The target was immunity protein 35 of a polymorphic toxin system, from Actinomycetes; the sequence shown may be just one domain of it.

Target sequence: MTSTSGKWPVETFSLELDDLLSELRRRHWTLIRWGPQDAPYLVAAIFKWQMCADVLILRGETAATAYRVPTLDDAEIFSPTGVSYQYHHSPLWALRSILSLPAPGAPGAPVGMETPKQPECSVPENLPRPVVVRPLSPYAR

The starting design, an 81-residue minibinder: MSEEEIEKSVEEVKEEAKKVPIVLQHLIPLDEDEEKYLSVIVDKVRKTVRIKKYEGFELIREEVFPLEELEESLKYALRNH

Computed backbone of the complex, before any changes:
């Protein structure tokens, strides 16, 4: 049983999705793309804190997962064994959830660990080598 | 929001908070186009409710209440958005 198509319709990127990706870049998230630029298989975004990372995985126009994962000791960001927060919804709401989350250690930030929902909190191992899209640097003019 | 929608939202937050041991974040749309919404964070460690109002990605308001005031504070926020 195959899931819904995992490709983004690049030629028909919605304005809302473009705004979402622009917001991520404005906030200095690192974007990662598996597959061709015009039709990616999967897109992820990472924001690194000192001891954990916030991750958004976009599986299509309607399905995304956001999670917070420790980056210490054997932690694989795209194959976590534990997360302190996870949220599974549309791309817009998943992004809203993780951006609304207080910084690690701040009041209201999630503490503790829960079992990540799989396969939602993972990038499949059988994908081609990803392309990393760095945030705009301070050298950009 | 009607009073019926407010009561439903309050009950959803209360029910979800029972299921998590430490911290829950619940998101509540405030209008039909979902451009305005609340982030409600129930923090059992700090014993607080943090209620943030957003328009798009912009934080408009943030208020913190004692956890024992969850129902009252959430009703207030939903009525006065």

The site centered on a helical stretch of the target that included L92, W93, L95, R96, S97, L99 and S100. Around it lay the strand residues Y85 and Y87, further helical residues at L20, E23 and R27, and a loop rich in proline and glycine running from L101 to M113. The binder covered this surface with three strands and their neighboring loops.

All structures and binding effects here come from computation, and none of the binders was made or tested. Each design was compared with the best one so far, called the parent sequence.

## Design 1: K52E, Y54F, G56S

With K52E, Y54F and G56S, the modelled interface deteriorated sharply, and no reliable binding pose emerged. In the parent sequence, K52 and Y54 on the binder's third strand converged on the target's S100, the lysine hydrogen bonding to its backbone and the tyrosine packing against it. G56, in a loop, only grazed the target's R96.

Glutamate cannot donate lysine's hydrogen bond, phenylalanine lacks tyrosine's hydroxyl, and serine allows fewer backbone shapes than glycine. Any of these could have contributed.

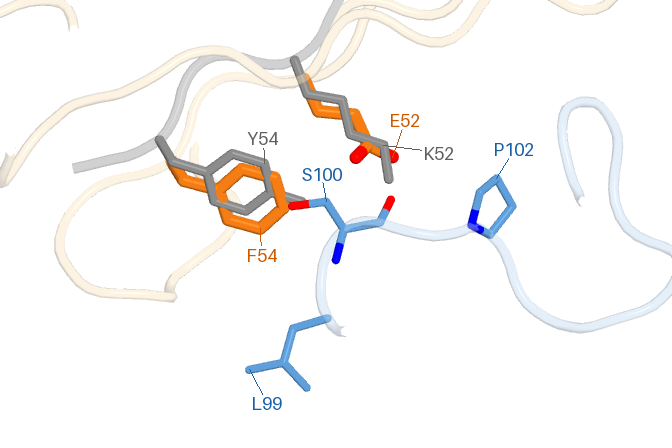
Y54F and K52E near the target's L99, S100 and P102, with old side chains in gray, new ones in orange and target residues in blue. Throughout, dashed lines are the polar contacts of just the one model drawn; the text follows the consensus of the predictions, so the two can differ.

## Design 2: V23I, Y37M, I41A

Combining V23I, Y37M and I41A made the modelled interaction far weaker, leaving the binder without a dependable pose. V23, on the first strand, had rested on the target's P110. On the second strand, Y37 had packed against the target's W93 and R96, and I41 against P102 and G108.

The mutations swapped a flat ring for a flexible chain, cut an isoleucine back to a methyl group and slightly enlarged a valine. Poorer packing was a plausible cause, though no single mutation could be blamed.

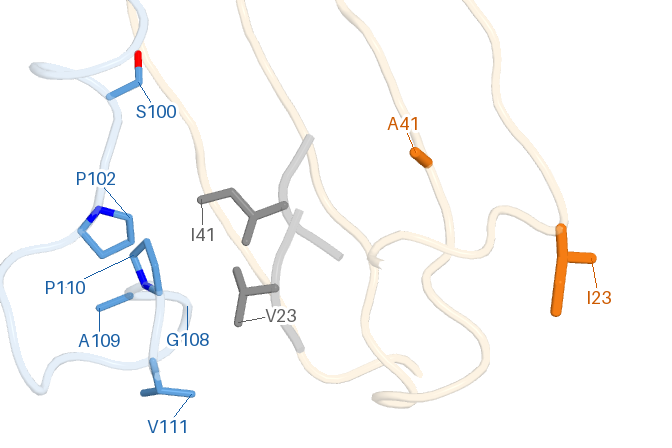
V23I and I41A, overlaid on the parent pose, with the target's S100, P102 and G108 through V111.

## Design 3: K52Y, G56D, F57Y

K52Y, G56D and F57Y together brought a large deterioration in the modelled interface, and the binder could not be placed with confidence. The binder's loop residue F57 had packed against the target's E23, L95 and L99, with its backbone hydrogen bonded to R27.

Tyrosine added a polar hydroxyl in this partly greasy spot. Meanwhile, the binder lost the lysine that bonded to the target's S100, and the glycine near R96 became a charged residue. These effects could not be separated.

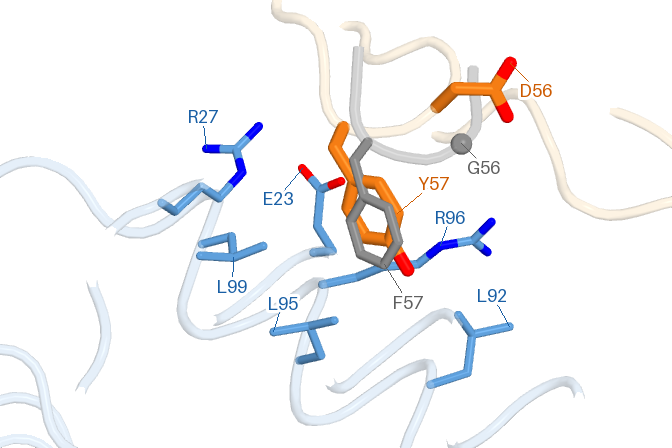
F57Y and G56D with the target's E23, R27, L92, L95, R96 and L99.

## Design 4: I22Y, E34L, K52S

The modelled interaction got weaker with I22Y, E34L and K52S. In the binder's loops, Y22 kept the contact with the target's V111 and reached G112, while L34 still packed on W93 and held its backbone bond to R96. Leucine, however, could not replace glutamate's hydrogen bond to W93, and the short S52 lost the bond to the target's S100.

Elsewhere, the binder's Q25 and L27 gained packing, while its R50 came off the target's P107. The extra packing apparently did not make up for the losses.

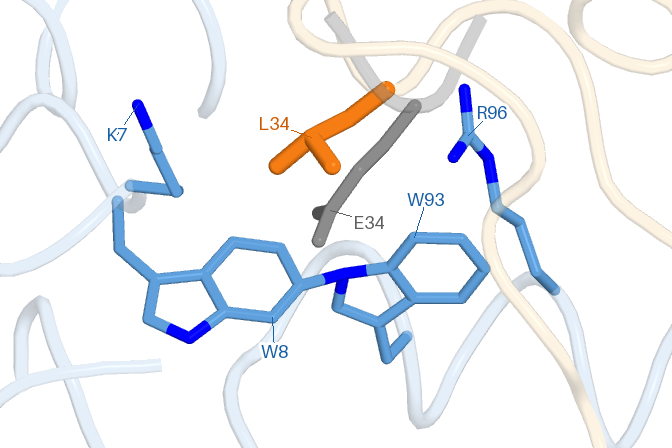
E34L with the target's K7, W8, W93 and R96.

## Design 5: I22A, Q25N, L27P

I22A, Q25N and L27P left the modelled interface essentially unchanged, so the parent sequence was retained. A22 lost contact with the target's V111. On the first strand, N25 kept the bond to the target's S97 backbone, packed on Y85 instead of hydrogen bonding to it, and gained a bond to S100. P27 still touched the target's Y87 and W93, but no longer S97.

The binder's S39 also bonded to S100, its R50 traded packing on P107 for a bond to that residue's backbone, and its I41 left G108. Gains and losses seem to have balanced.

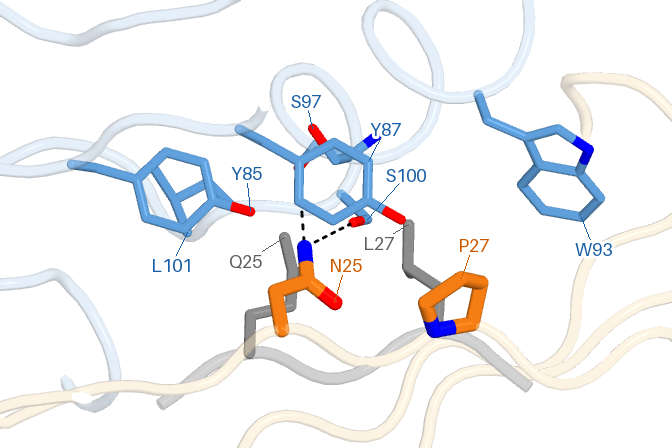
Q25N and L27P with the target's Y85, Y87, W93, S97, S100 and L101.

## Design 6: R50N

On its own, R50N made the modelled interaction much weaker. The arginine, on the binder's third strand, had packed against the target's P107, whereas asparagine made no lasting contact. Arginine's long chain and flat tip can lie along a proline ring, and asparagine was probably too short to do the same.

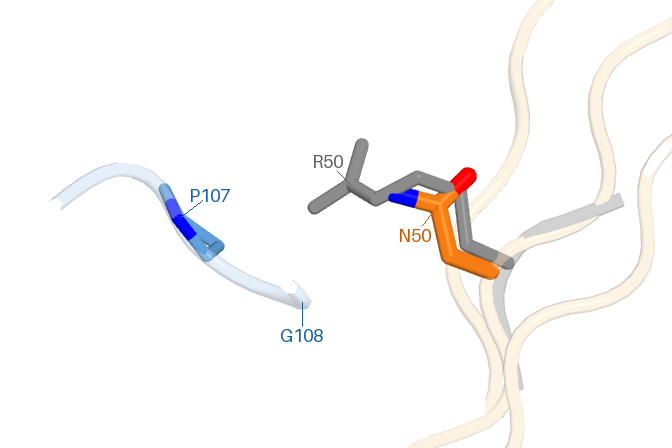
R50N beside the target's P107 and G108.

## Design 7: Y37W

The modelled interface improved with Y37W. Tryptophan kept the tyrosine's packing against the target's W93 and R96 and extended it to S100. Its larger ring system likely covered more of the helix, offering a broad face to both an aromatic neighbor and an arginine. This design became the parent sequence.

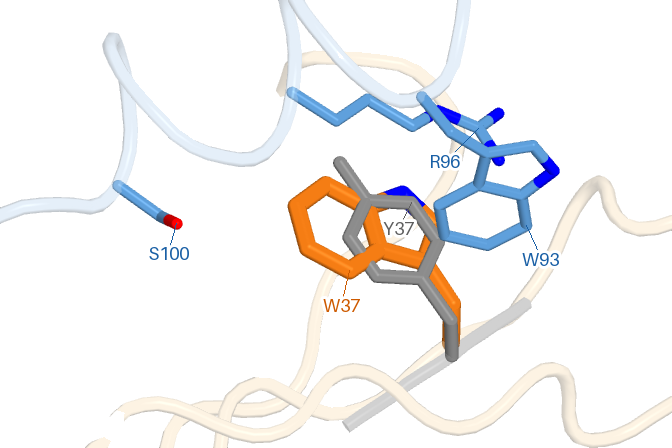
Y37W with the target's W93, R96 and S100.

## Design 8: E35Q, R50K, Y54D

Adding E35Q, R50K and Y54D weakened the modelled interaction greatly. The binder's loop position 35 only brushed the target's R96, before and after. K50 lost the contact with the target's P107, and D54 lost the one with S100. The binder's Q25 and K52 also lost their hydrogen bonds to S100, although Q25 now packed against it.

Lysine preserved the charge at position 50 but not the contact, hinting that arginine's shape mattered. The disruption around S100 could have been just as costly.

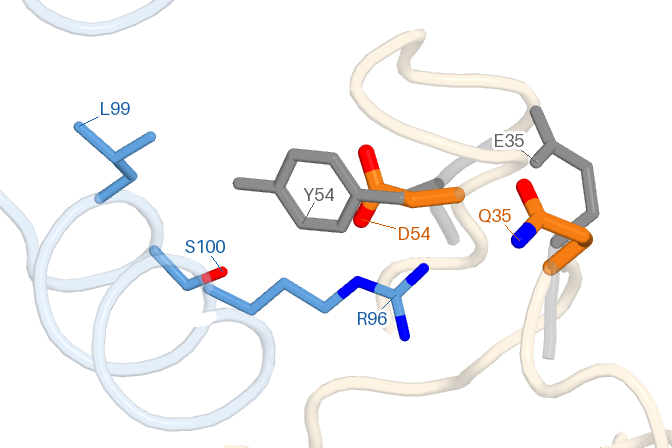
E35Q and Y54D with the target's R96, L99 and S100.

## Design 9: K36R

K36R made no real difference to the modelled interface and was not kept. Although position 36 sat next to W37 on the binder's second strand, neither lysine nor arginine made steady contact with the target. Neighboring side chains on a strand usually point in opposite directions, which may explain this.

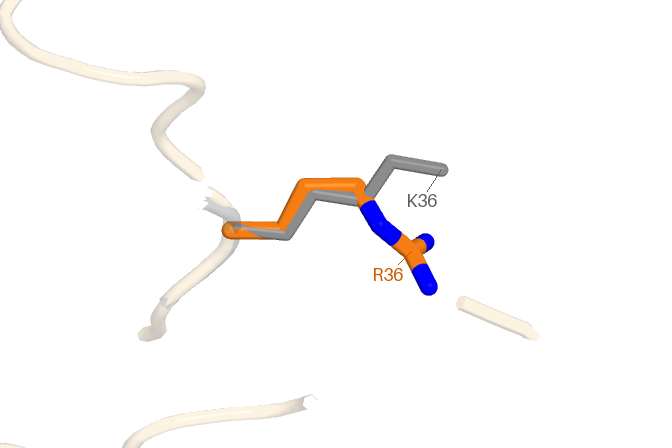
K36R, with no target residue close enough to be drawn.

## Design 10: R46G

After R46G, the modelled interaction was about as strong as before, and the parent sequence stayed in place. Glycine gave up the packing that this binder loop residue had made on the target's P107. R46 and R50 had both touched that proline, but their single mutations suggested that R50 mattered much more.

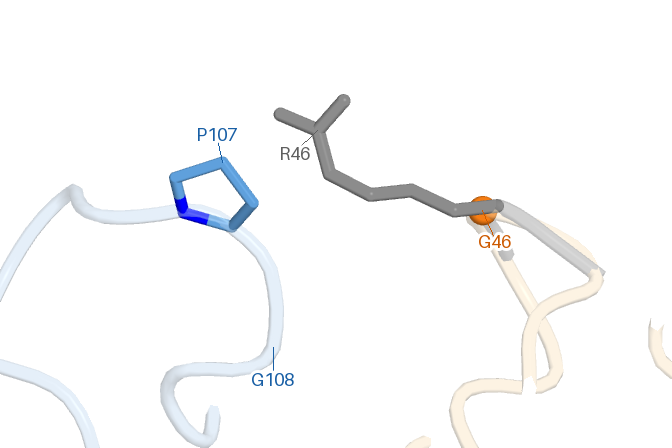
R46G near the target's P107 and G108.

## Design 11: K52I

The modelled interface deteriorated with K52I. Isoleucine only skimmed the target's S100, where lysine had hydrogen bonded to the backbone, and the binder's F57 also lost a contact with the target's L20. Position 52 appeared to need a long hydrogen bond donor, a reading consistent with the earlier glutamate, tyrosine and serine variants.

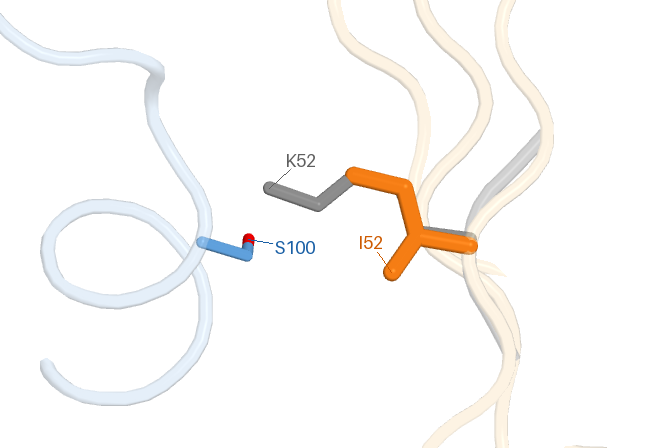
K52I beside the target's S100.

## Design 12: S9A, I22S, L74I

Together, S9A, I22S and L74I made the modelled interaction stronger. S22 exchanged isoleucine's packing on the target's V111 for a hydrogen bond to the backbone of G112. A small hydroxyl side chain is well suited to the exposed backbone of a glycine in a loop.

Positions 9 and 74, in the binder's helices, had no steady target contact before or after. The new bond was the most visible explanation, but effects on the binder's fold could not be excluded. All three mutations were carried into the new parent sequence.

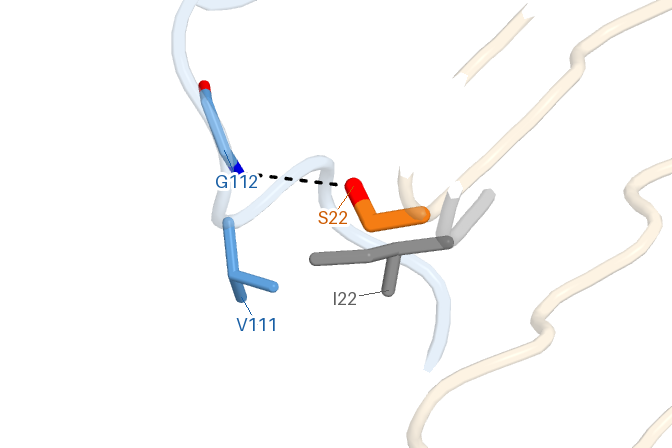
I22S with the target's V111 and G112.

## Design 13: E34D, E35K, Y54T

E34D, E35K and Y54T gave a weaker modelled interaction. D34 kept its packing on the target's W93 and its backbone bond to R96 but lost the hydrogen bond to W93, presumably because aspartate is one carbon shorter than glutamate. K35 remained at the fringe of R96.

T54 no longer reached the target's S100, and the binder's Q25 lost its bond there too. Shortening either position 34 or position 54 could have contributed.

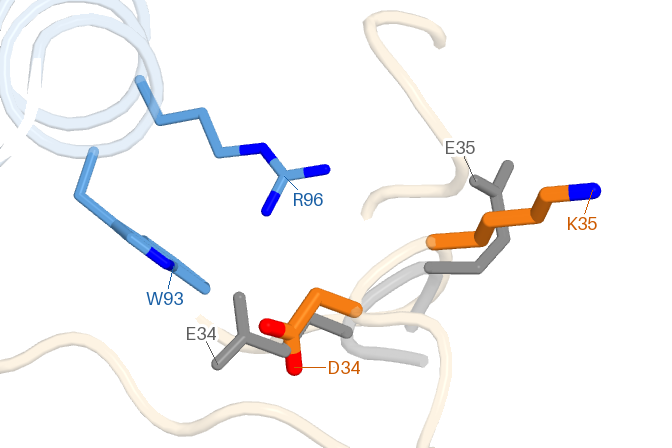
E34D and E35K with the target's W93 and R96.

## Design 14: Q25M, D43N, F57Y

With Q25M, D43N and F57Y, the modelled interface deteriorated. M25 packed on the target's Y85, S97 and L101 but gave up glutamine's hydrogen bonds to Y85, S100 and the S97 backbone. Y57 picked up the target's L92 while losing L20 and R96. On the second strand, N43 bonded to the backbone of the target's G108, which the parent's aspartate only grazed.

The binder's S39, I41 and R50 shifted contacts as in design 5. Losing the polar network at position 25 may have been the main cost, but that mutation was never tried alone.

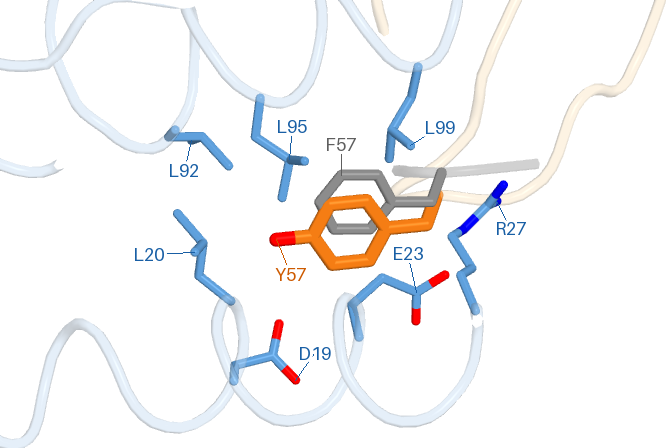
F57Y with the target's D19, L20, E23, R27, L92, L95 and L99.

## Design 15: E34Q, W37L, F57H

The modelled interaction became far weaker under E34Q, W37L and F57H, with no credible pose remaining. The binder's E34 and W37 had both engaged the target's W93 and R96, while F57 had nestled among L20, E23, L95, R96 and L99. Removing a charge, replacing the broad tryptophan with leucine and putting a polar ring among leucines probably disturbed too much at once.

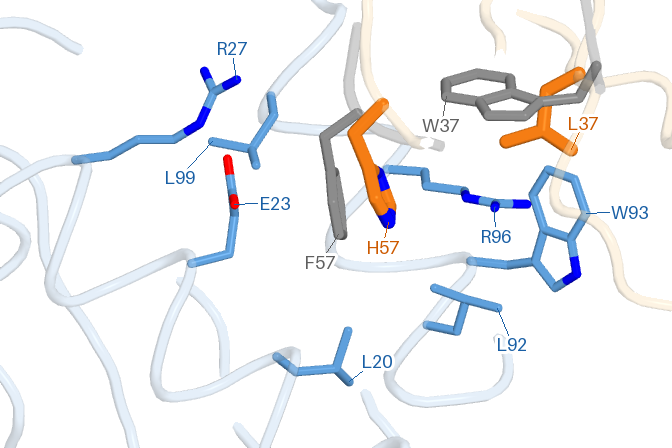
F57H and W37L, overlaid on the parent pose, with the target's L20, E23, R27, L92, W93, R96 and L99.

## Design 16: D43N

D43N alone caused the modelled interface to deteriorate severely. Both aspartate and asparagine made only glancing contact with the target's G108, so the contacts did not explain the result. The same mutation had been part of a milder setback in design 14, suggesting that its effect depended on context.

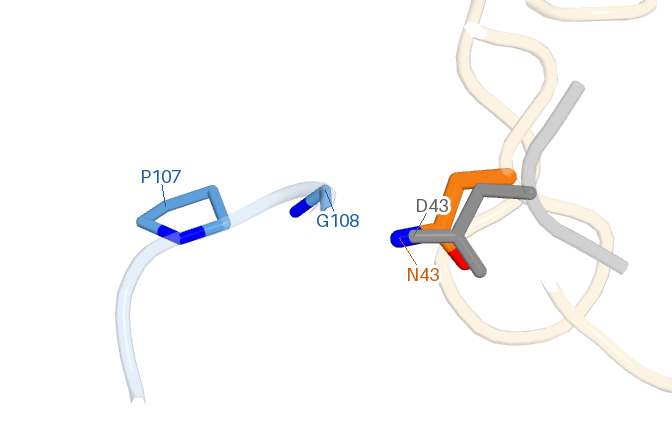
D43N near the target's P107 and G108.

## The final design

Design 12 was the best overall, carrying S9A, I22S, Y37W and L74I. Its modelled interaction was far stronger than that of the starting design, and its interface was predicted with confidence.

Final sequence: MSEEEIEKAVEEVKEEAKKVPSVLQHLIPLDEDEEKWLSVIVDKVRKTVRIKKYEGFELIREEVFPLEELEESIKYALRNH

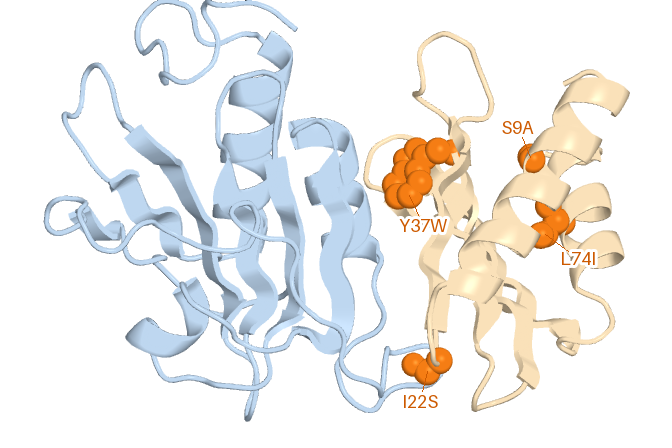
The final complex, with the target in pale blue, the binder in pale orange and side chains that differ from the start as orange spheres.

## What this target wants

The predictions favored a large aromatic at binder position 37, with tryptophan spanning the target's W93, R96 and S100. They also favored arginine at 50 against the target's P107, lysine at 52 bonding to the S100 backbone, and aspartate at 43, for reasons that remained unclear.

Evidence from combined mutations was less direct. It pointed to glutamate at binder position 34 for the bond to the target's W93, an amide at 25 near Y85 and S97, tyrosine at 54 against S100, phenylalanine at 57 among the target's leucines, and serine at 22 for the G112 backbone. Binder positions 36 and 46 tolerated the mutations tried.

Overall, the predictions favored broad packing on the target's helix, supported by polar side chains long enough to reach their partners. They generally disfavored replacing those hydrogen bonds with greasy contacts, shrinking the aromatics, or shortening the side chains at binder positions 34, 50 and 52.